# Nanobody designs against a beta-lactamase hydrolase-like protein

The starting design was a 117-residue nanobody set against a mostly helical patch on a beta-lactamase hydrolase-like protein from Hyphomicrobiales. All structures and outcomes here were predicted by a model, and none was measured.

Target sequence, possibly one domain of the protein: MKQVTDKLWISGQPTDADLAVAAQAGIRRIINNRPENEEPTQPGMAEAAALAGQLGMDFVNVPVTPGRYTLEAVRAFQKAFAEAQGPVLAHCKGGTRSLTLWAIGEVLDGRMKLTDIDALGERLGTNLAGAKDWLRTNS

Starting nanobody: EVQLVESGGGLVQPGGSLRLSCAASGGTFSSSLMGWFRQAPGKEREFVAAIIPSLGFTAYADSVKGRFTISADNSKNTAYLQMNSLKPEDTAVYYCAKLKGLLEFDWGQGTLVTVSS

Predicted starting complex, target first:
Amino acid sequence: MKQVTDKLWISGQPTDADLAVAAQAGIRRIINNRPENEEPTQPGMAEAAALAGQLGMDFVNVPVTPGRYTLEAVRAFQKAFAEAQGPVLAHCKGGTRSLTLWAIGEVLDGRMKLTDIDALGERLGTNLAGAKDWLRTNS
Amino acid sequence: EVQLVESGGGLVQPGGSLRLSCAASGGTFSSSLMGWFRQAPGKEREFVAAIIPSLGFTAYADSVKGRFTISADNSKNTAYLQMNSLKPEDTAVYYCAKLKGLLEFDWGQGTLVTVSS
Repeated sequence: MKQVTDKLWISGQPTDADLAVAAQAGIRRIINNRPENEEPTQPGMAEAAALAGQLGMDFVNVPVTPGRYTLEAVRAFQKAFAEAQGPVLAHCKGGTRSLTLWAIGEVLDGRMKLTDIDALGERLGTNLAGAKDWLRTNS
Repeated sequence: EVQLVESGGGLVQPGGSLRLSCAASGGTFSSSLMGWFRQAPGKEREFVAAIIPSLGFTAYADSVKGRFTISADNSKNTAYLQMNSLKPEDTAVYYCAKLKGLLEFDWGQGTLVTVSS
């Protein structure tokens, strides 16, 4: 898990044990950014939601196909994050899609500059070229 | 201070069974994430199983699913690992762990499990 803000964490695909660690650390909402059946070994959305619920966490799906970001997905991510009752863990396969959705929203709303994206990516060890490409095309 | 004491390791033949125990003291037990990790010679420590006793939550590494069962006795503050259908590749030092922070664990001293003919 990598910390993005005081209330936002990102990761790759969590295991069952990773979800338990997140719950014990105070995470209250999981945002899944993977489409159903992206990989054979991937947990199903319903299964993951049930496990998160067992651990006392909300579960929200905002699925994004790699490289196919939309304004709709960005705004759904922001809504899921803003409505959370505490700290959030957002994930996809590797964490890149989750961080990209958040970063696009922050730039669109003026809380972060386009020129800050490279520094964010370097700090978190994540390639955010997709966020910059999307923002340049859709601004 | 949290103390974790493992026991139950030993030598067993392939296909055999062992039960490991981890007695915990110095902190909360039933609401805590308790786990087992193992380390074979020359390899990194790997996750085996975890439990949150009060929730009935359990999780297992894929390599042990269906063969190992984690359980707990809250009256004794003890976690157990029942290891069935043991294989030579299960040979390792087994460590009990208790989560105390984000990715921070208290560790036991370890108990050796050897699976060989």

Numbering is sequential along each chain and follows no antibody scheme. The nanobody gathered around the target helix bearing D16, A17, A20, V21 and Q24. In CDR1, S31 and L33 made backbone hydrogen bonds to target Q24, and L33 also lay against target A20, V21 and Q24. Framework F47 touched target A17.

In CDR2, I52 met target Q24, A59 met target D16 and A17, binder L55 met the target's own L55, and F57 covered target D16, A20, L51 and L55. In CDR3, L99 rested on target V21 and Q24, while L102 reached target M1 and W9.

## S31T

With S31T in CDR1, predicted affinity was essentially unchanged. Threonine kept serine's backbone hydrogen bond to target Q24, and its extra methyl group found no new partner. A bond made through the backbone can be indifferent to such a small side-chain change. The starting design was retained.

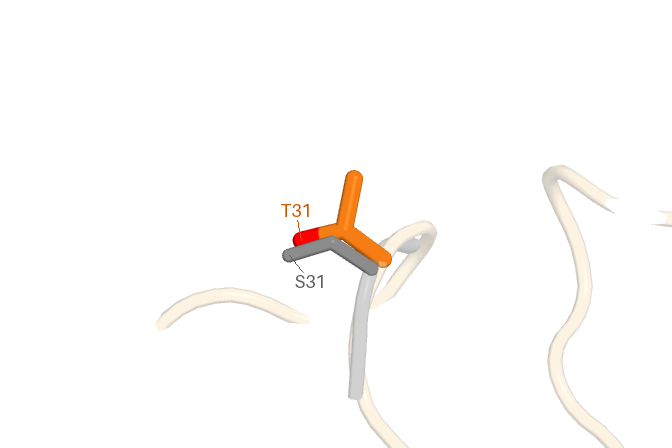
Close-up of S31T, with the old side chain gray and the new one orange; target residues, blue in these views, are too distant to appear here. Only one of the repeated predictions is pictured each time, with dashes for its possible hydrogen bonds; a bond that most other predictions lack is treated as absent in the text.

## I52L

The CDR2 substitution I52L scored below the starting design. Isoleucine had rested against target Q24, but with leucine the model could not place the nanobody reliably. The two are isomers, so the shift of the branch point away from the backbone may have spoiled the local fit. I52 stayed.

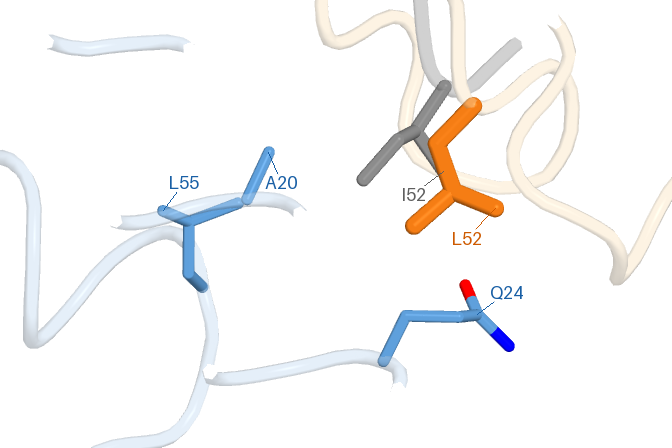
I52L with target A20, Q24 and L55.

## L102M

L102M, in CDR3, increased predicted affinity. Methionine kept leucine's contacts with target M1 and W9 and added A25. Its longer, flexible, unbranched chain probably spanned this nonpolar patch more easily. This became the best design so far, and M102 was carried forward.

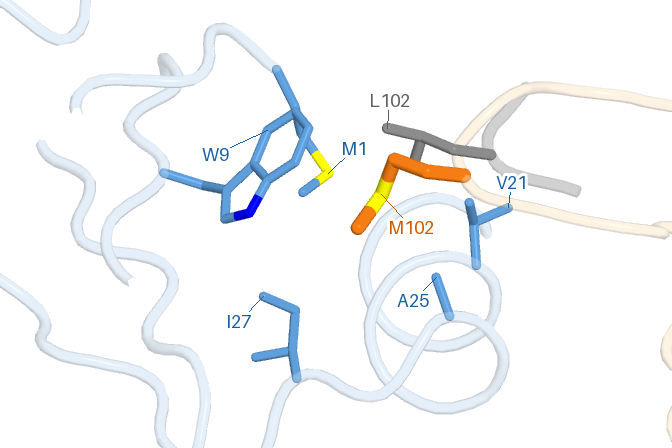
L102M with target M1, W9, V21, A25 and I27.

## F57M

The modelled interaction got much weaker with F57M in CDR2. Phenylalanine had bridged two target helices, touching D16 and A20 on one and L51 and L55 on the other. The methionine design had no dependable pose, which suggests that hydrophobicity could not stand in for the ring's flat, rigid shape. F57 was kept.

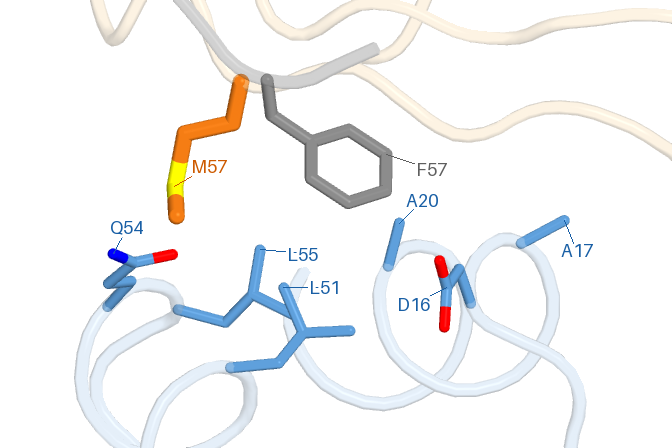
F57M with target D16, A20, L51 and L55 among its neighbours.

## L55M

Substituting L55M in the binder's CDR2 gave a design far below the best so far. Methionine still touched target L55, as leucine had, so the contacts do not explain the drop. The substitution was discarded.

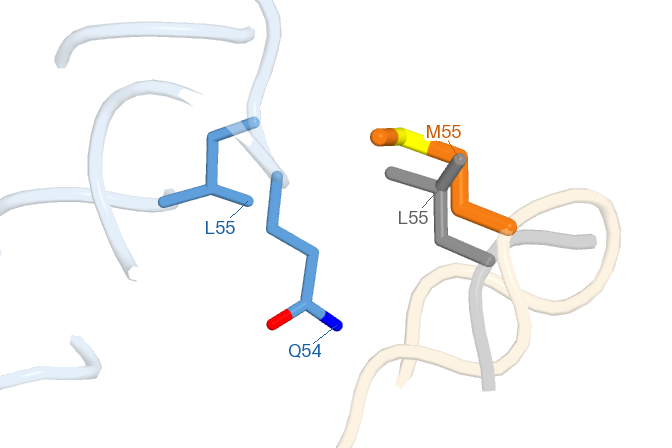
Binder L55M beside target Q54 and L55.

## F105L

By the model, F105L in CDR3 made the nanobody much less likely to bind. Phenylalanine had only grazed target V21, and leucine made no consistent contact with the target. Binder M102 also lost its contact with target M1, so the ring may have supported the loop conformation that presented M102. F105 remained.

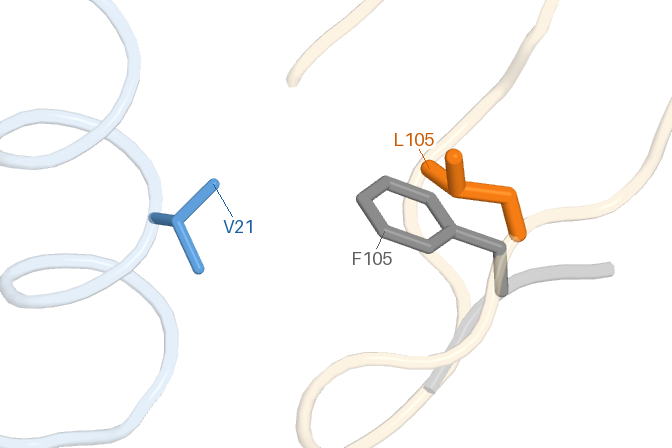
F105L near target V21.

## F57K

Predicted affinity decreased sharply with F57K. The ring's packing on target D16, A20, L51 and L55 gave way to an uncertain pose. Lysine could in principle pair with D16, but a thin, charged chain was probably a poor cover for the alanine and leucines beside it. It was not adopted.

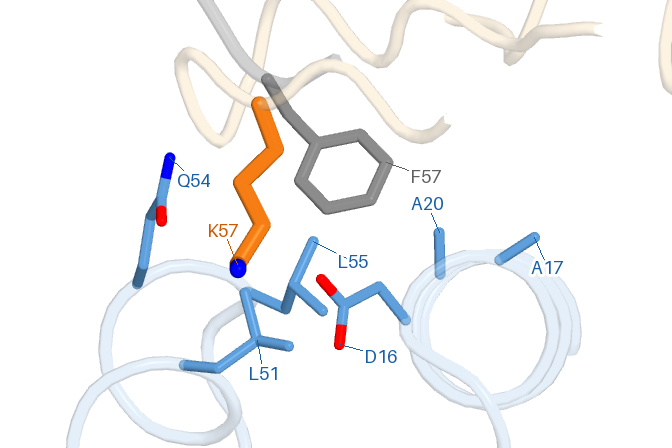
F57K laid onto the earlier design's pose, near target D16, A20, L51 and L55.

## F57P

F57P scored far below the best design so far and was dropped. The model found no convincing placement for it. Proline is too short to reach across from target D16 and A20 to L51 and L55 as phenylalanine had, and its constrained backbone may also have distorted CDR2.

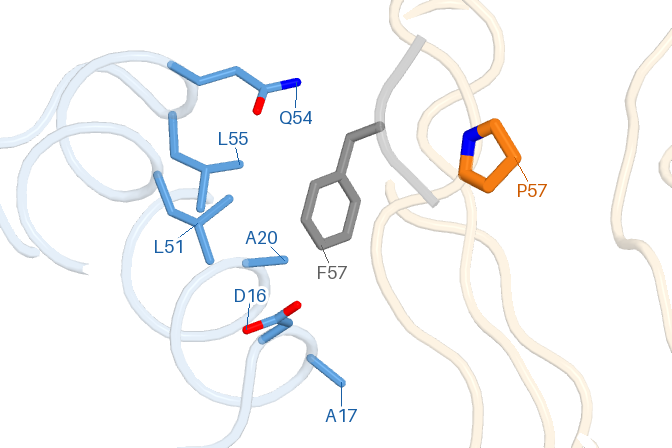
F57P superimposed on the earlier design's pose, with target D16, A20, L51 and L55.

## F57R

With F57R, the modelled interaction was much weaker. No reliable pose emerged to replace phenylalanine's bridge between the target helices. Arginine has a planar tip, but that tip is charged and sits on a long flexible stem, which probably suited target A20, L51 and L55 poorly. Phenylalanine stayed.

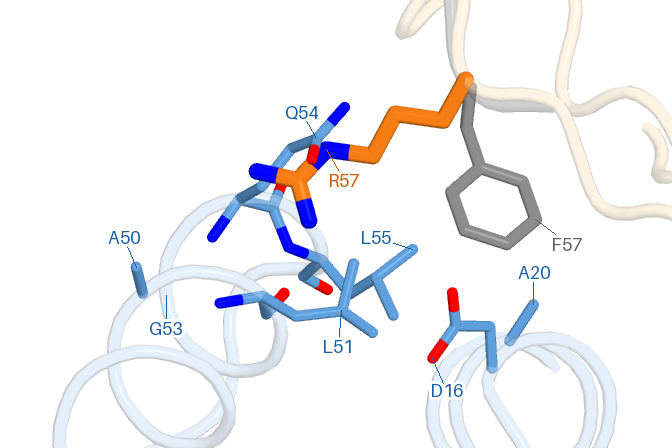
F57R placed on the earlier design's pose, near target D16, A20, L51, Q54 and L55.

## L99I

The CDR3 substitution L99I made the nanobody more likely to bind, by the model. Leucine had touched target V21 and Q24, whereas isoleucine touched only V21. Elsewhere, binder M102 gained target A22, while binder L33 lost its backbone hydrogen bond to target Q24 and binder I52 lost its packing there.

Branching next to the backbone may have seated CDR3 differently, a change worth more than the lost Q24 contacts. The design with I99 and M102 became the best so far.

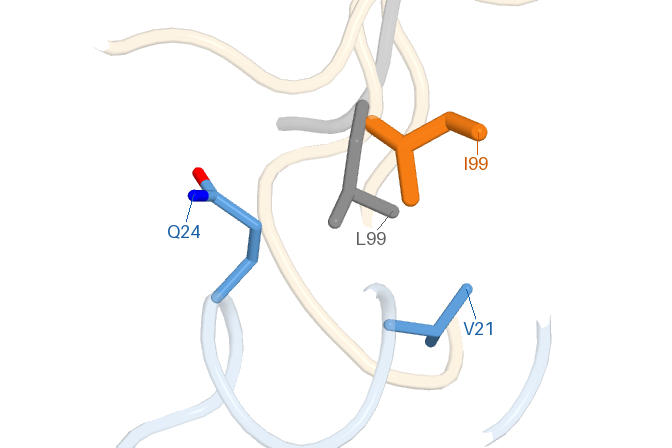
L99I with target V21 and Q24.

## K100Y

K100Y, also in CDR3, greatly decreased predicted affinity. Lysine and tyrosine alike only brushed target Q24 and A25. The losses fell on neighbouring binder residues: I99 came off target V21, and M102 came off target A22 and A25. The bulky ring may have shifted the loop without offering packing of its own. K100 was retained.

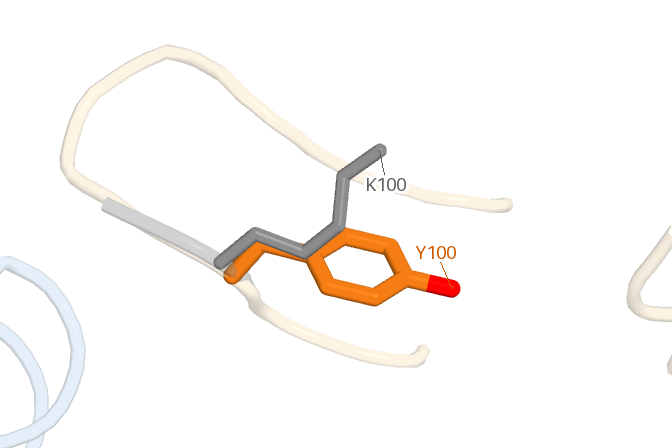
K100Y, with no target residue near enough to be drawn.

## I99T

I99T scored about level with the best design so far. Threonine touched target Q24 where isoleucine had touched V21. Binder L33 regained its backbone hydrogen bond to Q24 and binder L103 picked up target M1, but M102 lost target M1, W9 and A22.

These exchanges apparently balanced out. Threonine shares isoleucine's branching next to the backbone, so shape may matter more here than hydrophobicity. I99 stayed in place.

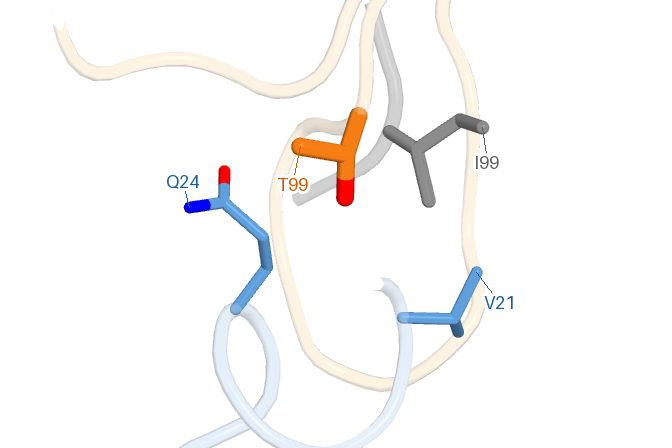
I99T with target V21 and Q24.

## L33S

The modelled interaction weakened greatly when L33S was made in CDR1. Leucine had covered target A20, V21 and Q24 in the middle of the site, and with serine the pose became uncertain. A small polar side chain would probably leave that largely nonpolar helix face uncovered. L33 was kept.

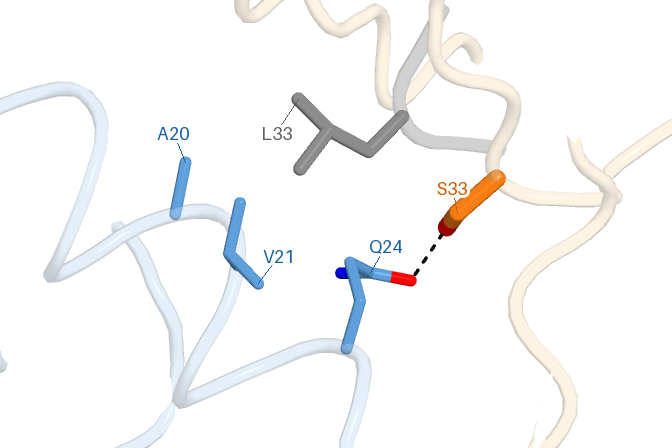
L33S with target A20, V21 and Q24.

## F57W

F57W left the nanobody much less likely to bind, by the model, and was set aside. Although tryptophan is aromatic, it gave no trustworthy pose, and its larger double ring may not fit the space among target D16, A20, L51 and L55. Together with the earlier substitutions here, this pointed to a need for phenylalanine's size and shape as well as its nonpolar character.

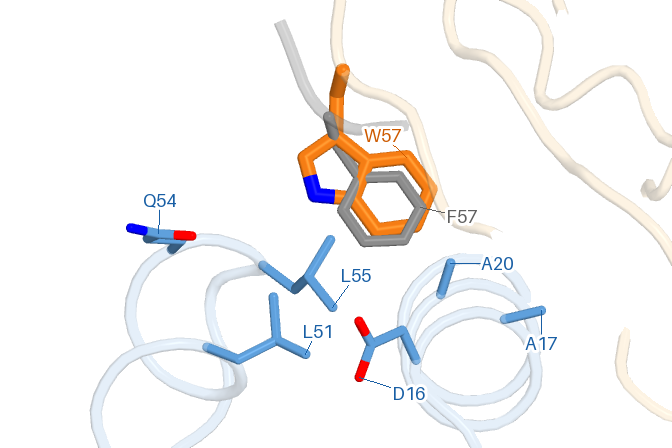
F57W with target D16, A20, L51 and L55 among the surrounding residues.

## L33R

A large decrease in predicted affinity followed L33R. The model could not settle on a placement once leucine's packing on target A20, V21 and Q24 was gone. Arginine would bring bulk and charge to residues with no opposite charge to offer. As with serine, the likely problem was the loss of a fitted hydrophobic side chain, and L33 remained.

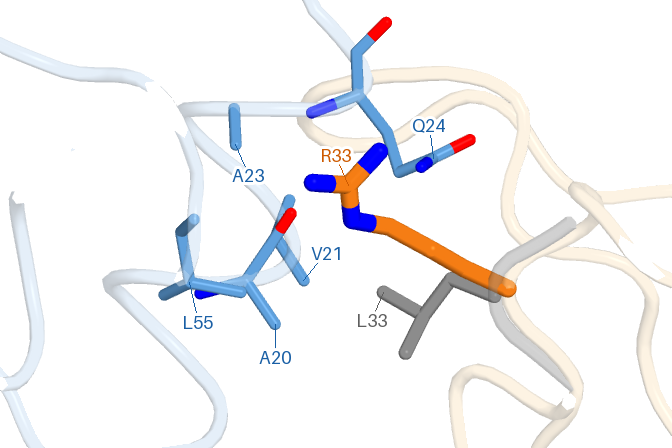
L33R overlaid on the earlier design's pose, near target A20, V21 and Q24.

## L55F

The binder substitution L55F scored far below the best design so far and was not kept. By this stage leucine only skimmed target Q54 and L55, yet phenylalanine left the pose unresolved. Such light contact does little to explain the result. Since methionine also fared badly, leucine's compact, branched shape may have mattered to CDR2 itself.

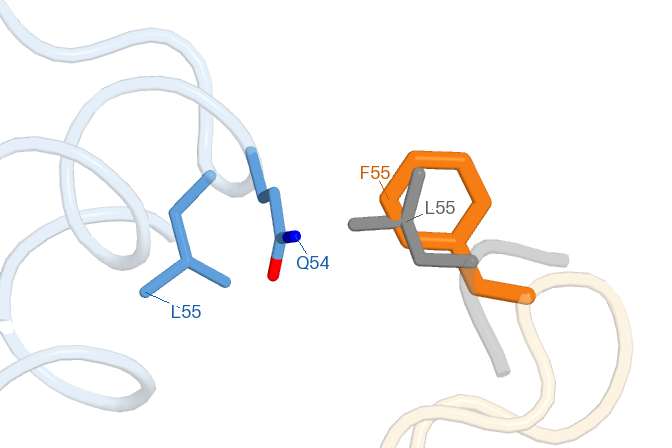
Binder L55F beside target Q54 and L55.

## L103F

The modelled interaction got stronger with L103F in CDR3. Leucine had made no lasting contact with the target, whereas phenylalanine packed against target W9. The larger ring probably supplied both the reach and a suitable flat surface for the tryptophan, extending the patch beside binder M102. F103 was carried forward.

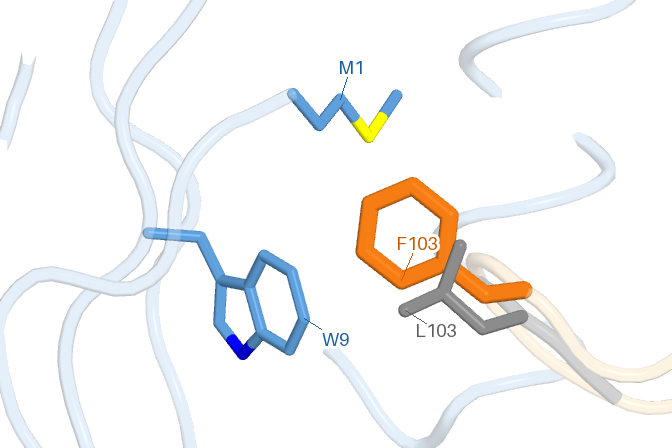
L103F with target M1 and W9.

## The final design

The best design overall was L99I/L102M/L103F. It scored far above the starting design, and its interface was predicted with confidence. All three substitutions lay in CDR3.

Final sequence: EVQLVESGGGLVQPGGSLRLSCAASGGTFSSSLMGWFRQAPGKEREFVAAIIPSLGFTAYADSVKGRFTISADNSKNTAYLQMNSLKPEDTAVYYCAKIKGMFEFDWGQGTLVTVSS

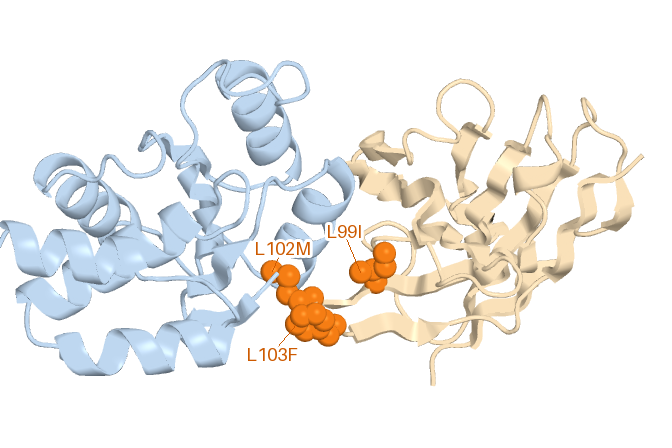
The whole final complex, with the target pale blue, the binder pale orange and the side chains that differ from the start as orange spheres.

## What the predictions favor for this target

The predictions favor closely fitted nonpolar side chains along and beside the target helix running from D16 to A25. Binder position 33 wants leucine over target A20, V21 and Q24, and position 57 wants phenylalanine across target D16, A20, L51 and L55. Binder F47 and A59, and the backbone hydrogen bond from S31, complete this part of the interface, though the first two were never varied.

In CDR3, the model prefers a side chain branched next to the backbone at 99, either isoleucine or threonine. It favors flexible methionine at 102, which finally touched target M1, W9, A22, A25 and I27, and an aromatic ring at 103 against target W9.

The predictions argue against polar or charged residues at binder 33, and against charge, proline, a flexible chain or a larger ring at 57. Binder I52, L55, K100 and F105 are also best left alone: even where direct contact was light, the replacements tried lowered predicted affinity.